Design review of a minibinder against a Nitrincola BRCT domain-containing protein

The target is a BRCT domain-containing protein from Nitrincola.

Target sequence: MASQKVVSITYTDLGGNTTERSIEIRSADDERFSAICHVSHAPRTFRFDRVSAVKSDTGQPIDRDTWIKTVSGNDIPYREPTRKRPVETDGRVSVLFTGLGNALKPYAISLAEEHDLRVVQKSVSARLGFLVTGPTAGPSKVAKAKEQGVQIISYEAFLMLLETGELDIE

Starting binder sequence: SPFEEAANMTPKQQARAFSDLLNDPDFVRKYGLTESDVRFWKDMLKLIPIEHFIASFREFIEMKAAQQ

Predicted structure:
């Protein structure tokens, strides 16, 4: 019933921004699901623990816990993010990768987009959600991020953030 | 080279071989890997698919060699 239908979810992203999204589920495991957003018409990965409410395609509330149990097979409590981050004009938290090299960067971009992050290609700005650094990150972008108050994390911390939804450090 | 040898290995053998390299002080010294470099690549060996690890680690090591 809920597994193949369009639903509307209330979802809190990594930036702590809560939105309502109309989605069609493609697949799920015991922690995450892939769905096509009606607006972007592209697959995105969502965490069950970031869904706070579910509605049918006609706007009627569906019990969140029942829907999650049906789709994932698990009881997954909601986990509110501990931090708000700035968003871009399209409502997504943005990420800029630096110092990953040519072999790793396309994989990193694909992964970020699957988790509903906007990858930017340009310079550090105050709207940037994260600067994500690899081993060859130069000092220029790091210094600019510090000056602009942009959160800087390593690529390994970024991967852990995507897995857990929380940063372990401070 | 360890990257050419890896072509004849299973994914489990590849992971073990690259873990051994990252723990080998002669390899680490040869390419000037910092403690931060070693920690990063050990984490990548655990966190990303081995094929992406091998390609990206090769690129990194080749860059290090060119700086020498």
């Amino acid at each position: 019933m809920a597994s193949q239908k369009v639903v509307s979810i209330t979802y809190t992203d990594l930036g702590g921004n809560t939105t309502e999204r109309s989605i069609e589920i493609r697949s799920a495991d015991d922690e995450r699901f892939s769905a096509i957003c009606h607006v972007s018409h592209a697959p995105r990965t969502f965490r069950f623990d970031r869904v706070s409410a579910v509605k049918s395609d006609t706007g009627q509330p569906i019990d969140r816990d029942t829907w999650i149990k049906t789709v994932s097979g698990n009881d997954i409590p909601y986990r509110e993010p501990t931090r708000k981050r700035p968003v871009e004009t399209d409502g997504r938290v943005s990420v800029l990768f630096t110092g990953l090299g040519n072999a790793l960067k396309p994989y990193a971009i694909s992964l970020a987009e699957e988790h509903d992050l906007r990858v930017v290609q340009k310079s550090v700005s105050a709207r940037l959600g994260f600067l994500v650094t690899g081993p060859t990150a130069g000092p220029s972008k790091v210094a600019k991020a510090k000056e602009q108050g942009v959160q800087i994390i390593s690529y390994e911390a970024f991967l852990m953030l995507l897995e857990t939804g929380e940063l372990d450090i401070e | 080279s360890p990257f050419e040898e890896a072509a004849n290995m299973t994914p489990k053998q590849q992971a073990r071989a690259f873990s051994d390299l990252l723990n080998d002080p002669d390899f680490v010294r040869k390419y000037g890997l910092t403690e931060s470099d070693v920690r990063f690549w050990k984490d990548m060996l655990k966190l990303i698919p081995i094929e992406h690890f091998i390609a990206s680690f090769r690129e990194f090591i080749e860059m290090k060699a060119a700086q020498q």

All structures here are computer models, and every effect on binding is predicted from them rather than measured.

If M44Q is engineered into the starting binder, the target is predicted to find it a far looser partner. In helix 4 of the binder, M44 rests against target residues Y155, E156 and L159, whereas the glutamine variant yields no reliable bound arrangement. Glutamine is similar in length, so the likely trouble is a polar amide on a largely nonpolar patch. The starting design remains the current lead.

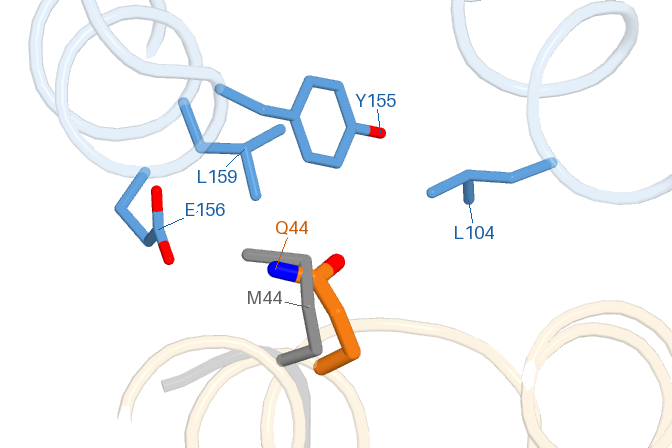
M44Q, with the old side chain in gray, the new one in orange, and target residues L104, Y155, E156 and L159 in blue. Here and below, any dashes link polar atoms that lie close in one sampled model; the description keeps to bonds found in a majority of the models.

One would expect the L47V variant, compared with the current lead, to bind much more weakly. From helix 4, leucine reaches the target's E156 and L159, but the shorter valine makes no lasting contact. The binder's W41 also loses target P135, and its M44 loses target E156, suggesting that leucine helps seat the whole helix.

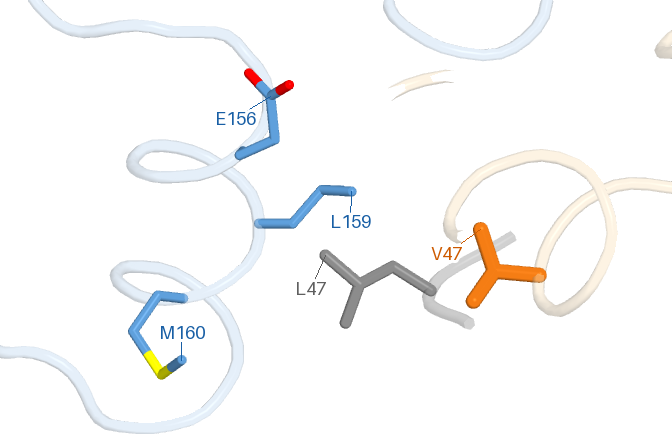
L47V beside target residues E156, L159 and M160.

Computed against the current lead, D43S is positive for binding. The aspartate in helix 4 holds a negative charge close to the target's negative E156. Serine stays against that glutamate and forms a hydrogen bond to it. Trading repulsion for a hydrogen bond plausibly explains the gain, even though the binder's L47 no longer touches E156. This design becomes the current lead, and S43 is carried forward.

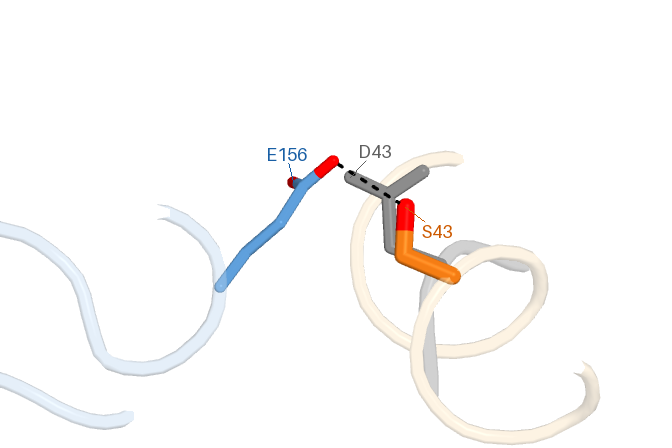
D43S beside target residue E156.

With E59R engineered in, the binder is predicted to be a far looser partner. In helix 5, E59 lies against G101 and N102 of a target loop and hydrogen bonds to the backbone of N102 and A103. The arginine variant cannot be placed on the target with confidence. A carboxylate can accept hydrogen bonds from backbone NH groups and arginine cannot, which may account for the loss.

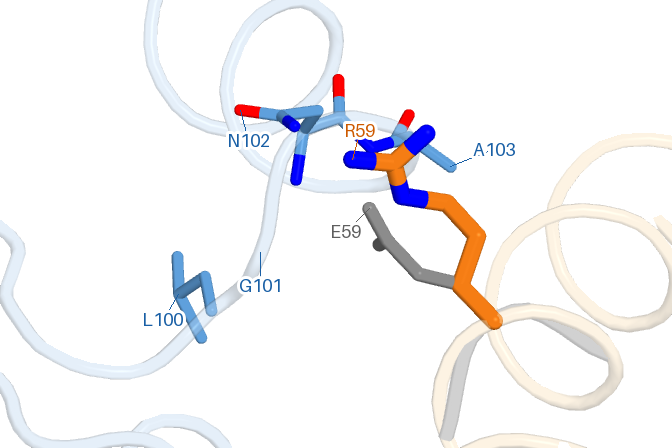
E59R laid onto the earlier design's pose, with target residues L100, G101, N102 and A103.

The D37M design is expected to bind more weakly than the current lead. The aspartate, in helix 4, only grazes the target's P135, and methionine finds no consistent contact. So small a change at the interface does not explain the result.

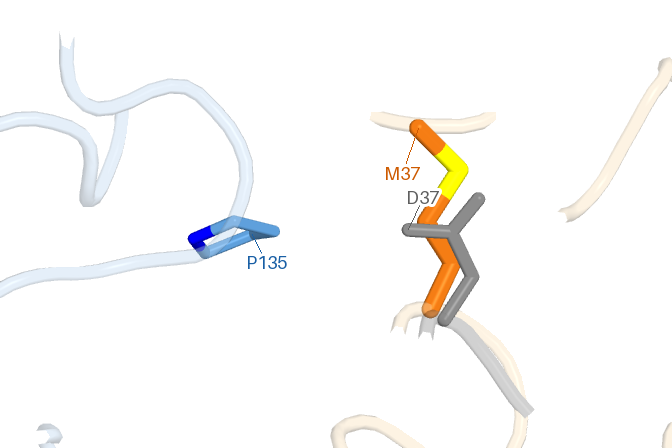
D37M with target residue P135.

For P49I, the computed outcome is negative for binding. The proline, in the loop between binder helices 4 and 5, leans on the target's Y107. Isoleucine does not keep that contact, and the neighboring binder residue I48 loses Y107 too. Proline's constrained backbone probably shapes the loop so that both residues meet the aromatic ring.

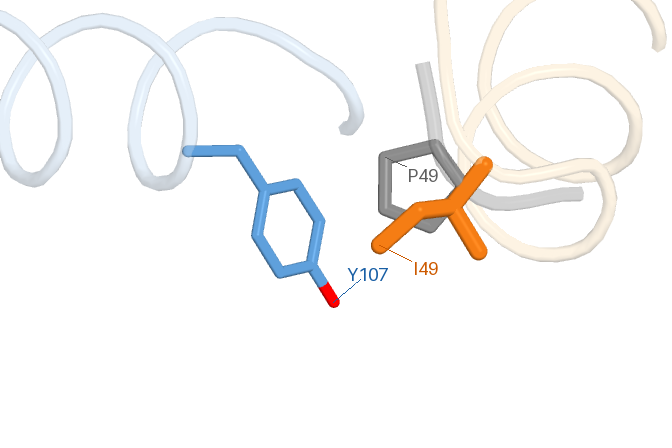
P49I with target residue Y107.

If F60Q is introduced, the target is predicted to find the binder a looser partner. The phenylalanine in helix 5 covers P135 and T136 of a target loop, while glutamine only brushes them. A broad nonpolar ring seems to suit this surface better than a flexible polar chain.

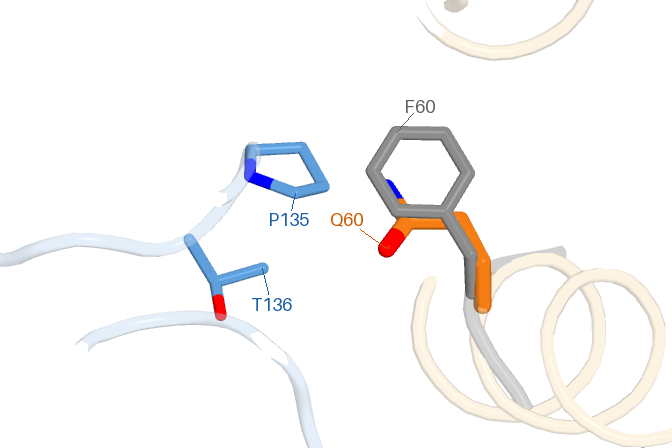
F60Q beside target residues P135 and T136.

One would expect M44Q, now made alongside S43, to bind far more weakly than the current lead. The methionine's packing against target Y155, E156 and L159 again gives way to a model with no dependable binding position. The serine next door evidently does not compensate for a polar residue here.

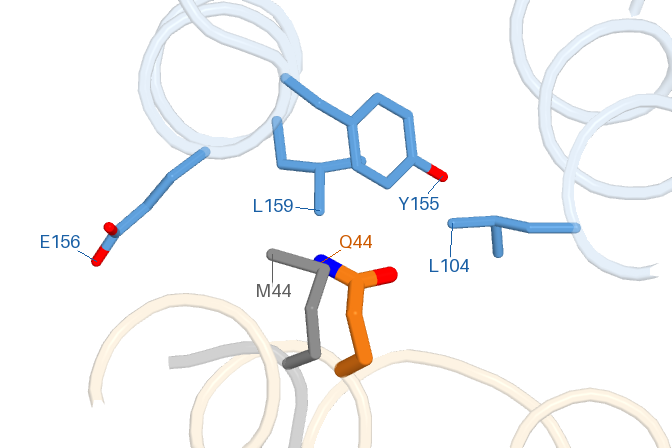
M44Q with target residues L104, Y155, E156 and L159.

Computed against the current lead, S43N is negative for binding. Asparagine still touches the target's E156 but lacks serine's hydrogen bond to it, and the binder's F40 loses contact with target Y155. Both side chains are neutral, so serine's advantage probably includes a size and geometry suited to that bond, beyond the absence of charge.

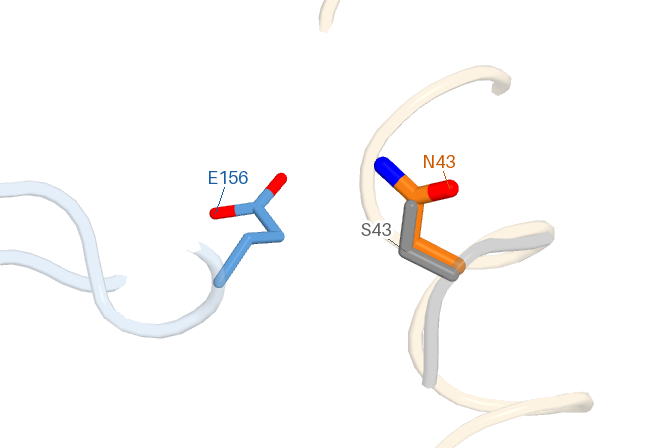
S43N beside target residue E156.

Engineering in M44W is predicted to make the binder a much looser partner. Where methionine fits against target Y155, E156 and L159, tryptophan leaves the placement of the binder uncertain. Its rigid ring system is probably too bulky. Taken with the glutamine result, this suggests that the site needs both nonpolar character and a slender shape.

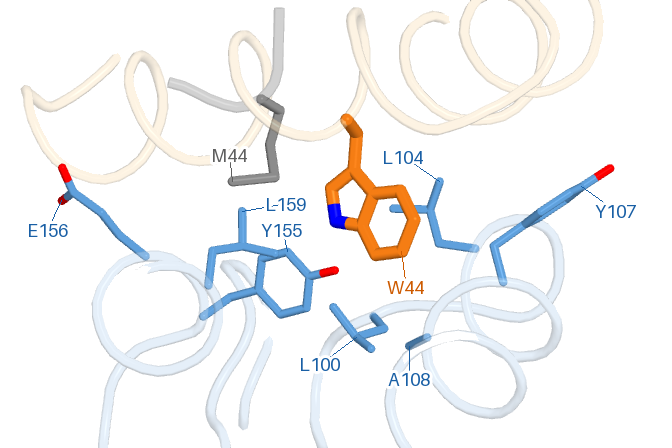
M44W among target residues L100, L104, Y107, A108, Y155, E156 and L159.

The F40V variant is expected to bind far more weakly than the current lead. The phenylalanine in helix 4 spans the target's P135 and Y155, whereas valine merely skims target E156. The binder's M44 also loses E156 and L159 on the target, although its L47 regains E156. The large ring appears to support neighboring packing as well as supplying its own.

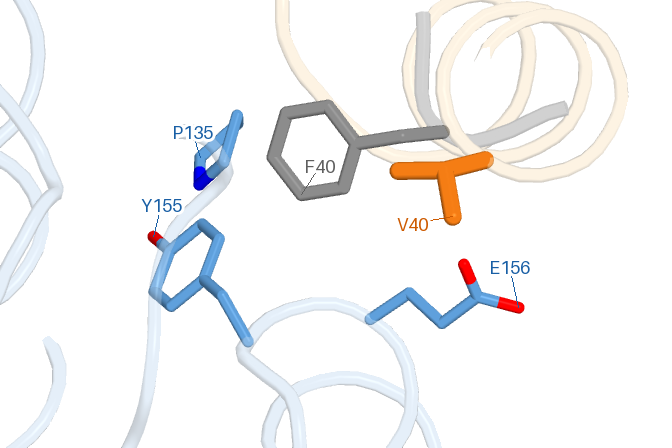
F40V with target residues P135, Y155 and E156.

For I48Y, the computed outcome is strongly negative for binding. The isoleucine in the binder's loop sits against target Y107, and with tyrosine no convincing complex emerges. Aromatic rings can pair favorably, but this position may lack room for a longer, rigid side chain with a polar tip.

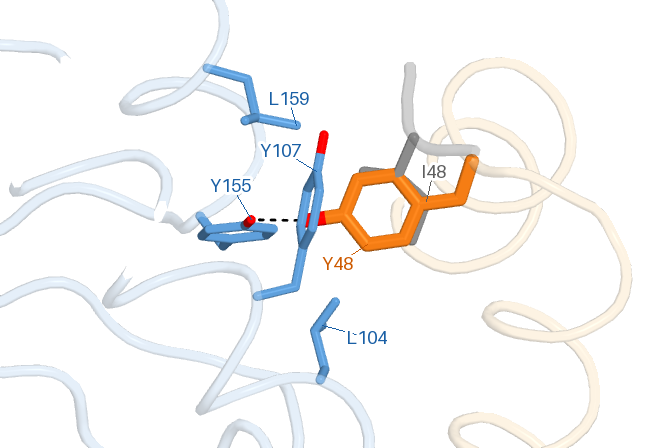
I48Y among target residues L104, Y107, Y155 and L159.

If F60I is built into the binder, the target is predicted to find it a looser partner. Phenylalanine's contact with target P135 and T136 shrinks to a glancing touch on T136. Since nonpolar isoleucine falls short as glutamine does, the ring's reach and flat face probably matter in addition to its hydrophobicity.

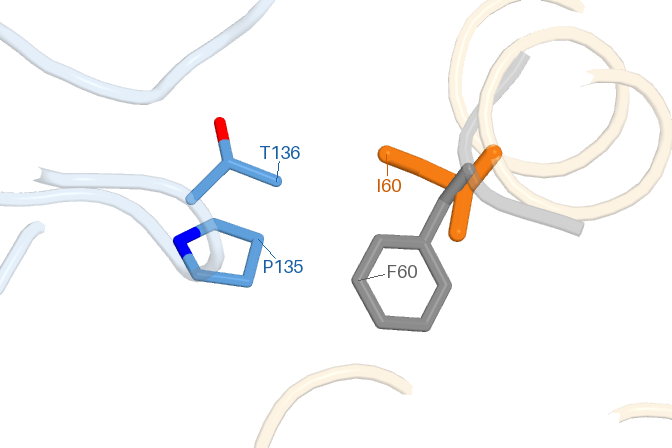
F60I beside target residues P135 and T136.

One would expect E59I to bind much more weakly than the current lead. Isoleucine rests on target A103 but gives up glutamate's packing on G101 and N102 and its hydrogen bonds to that loop's backbone. Elsewhere, binder residues F40, L47 and I48 pick up target L104, E156 and L159, respectively, while the binder's F60 and M63 come away from the target loop holding P135 and T136. As with arginine, the likely cause is the loss of a hydrogen-bonding anchor, which the new packing does not replace.

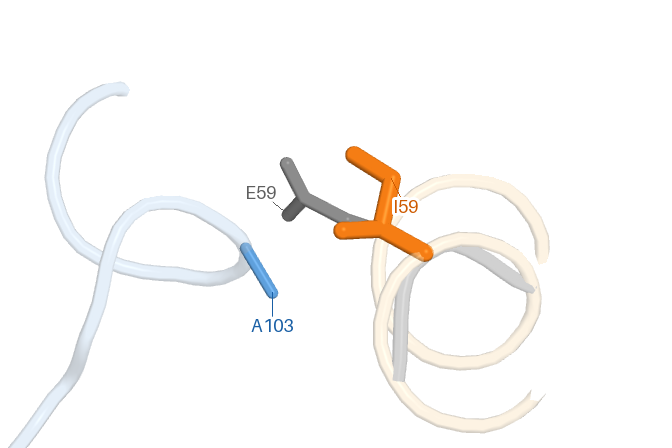
E59I with target residue A103, the old binder laid onto the new pose.

Computed against the current lead, I48R is strongly negative for binding. Isoleucine's contact with target Y107 gives way to a complex too uncertain to interpret. Arginine and tyrosine are both larger and more polar than isoleucine, so the position seems to prefer a compact nonpolar residue, though size and polarity cannot be separated here.

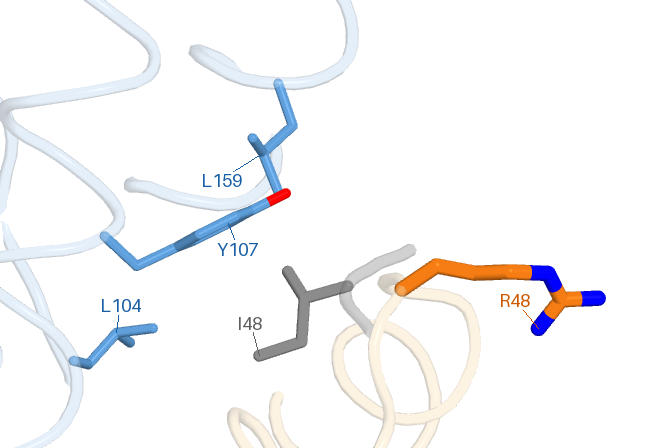
I48R laid onto the earlier design's pose, with target residues L104, Y107 and L159.

If H52I is engineered into the binder, the target is predicted to find it a tighter partner. The histidine in helix 5 contacts only target Y107, while isoleucine keeps Y107 and also reaches target L104. The binder's E59 gains a further hydrogen bond to target N102 as well. A branched hydrocarbon plausibly matches this leucine and tyrosine surface better than a polar imidazole does. This design becomes the current lead.

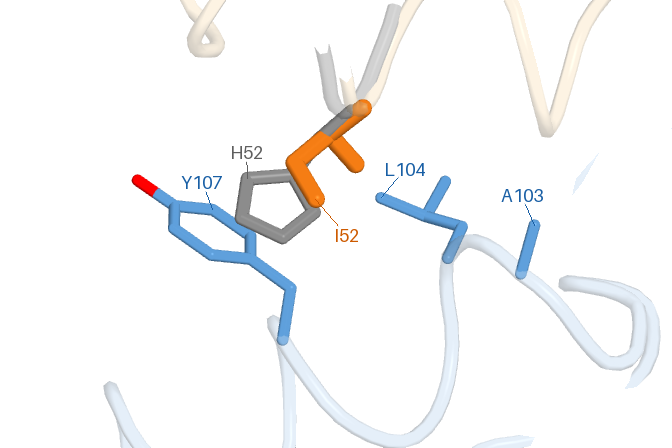
H52I beside target residues A103, L104 and Y107.

The best design overall combines D43S and H52I. It is predicted to bind far better than the starting binder, and its interface is modelled with confidence.

Final binder sequence: SPFEEAANMTPKQQARAFSDLLNDPDFVRKYGLTESDVRFWKSMLKLIPIEIFIASFREFIEMKAAQQ

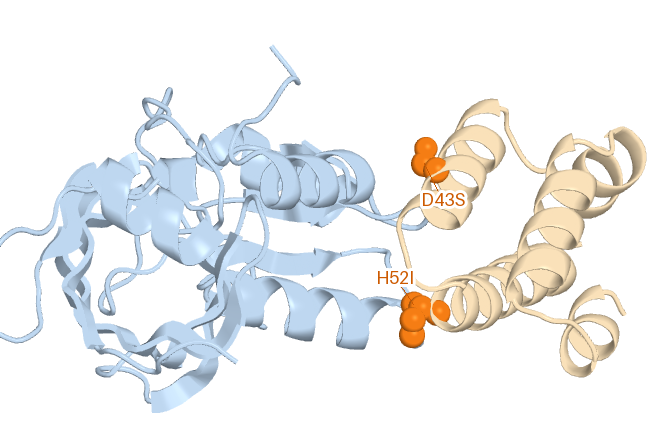
The whole final complex, with the target in pale blue, the binder in pale orange, and the side chains changed by D43S and H52I as orange spheres.

The predictions favor a binder that covers this target's nonpolar surfaces with closely fitted side chains. In binder helix 4, that means an aromatic F40 beside W41 on target P135, a flexible nonpolar M44 against target Y155, E156 and L159, and an L47 long enough to reach L159. The binder's loop does best with compact I48 and rigid P49 on target Y107. In helix 5, the models favor aliphatic I52 across target L104 and Y107, and the ring of F60 over target P135 and T136. Binder residues W41, S56 and M63 also touch the target, but their preferences are untested.

The favored polar residues on the binder are a small neutral hydrogen-bond donor, S43, facing target E156, and an acceptor, E59, facing the backbone of target N102 and A103. The predictions argue against a negative charge or an amide at binder position 43, against replacing the glutamate at 59 or the proline at 49, against smaller side chains at 40, 47 and 60, and against bulkier or more polar ones at 44 and 48. They also prefer aspartate to methionine at binder position 37, for reasons the contacts leave open.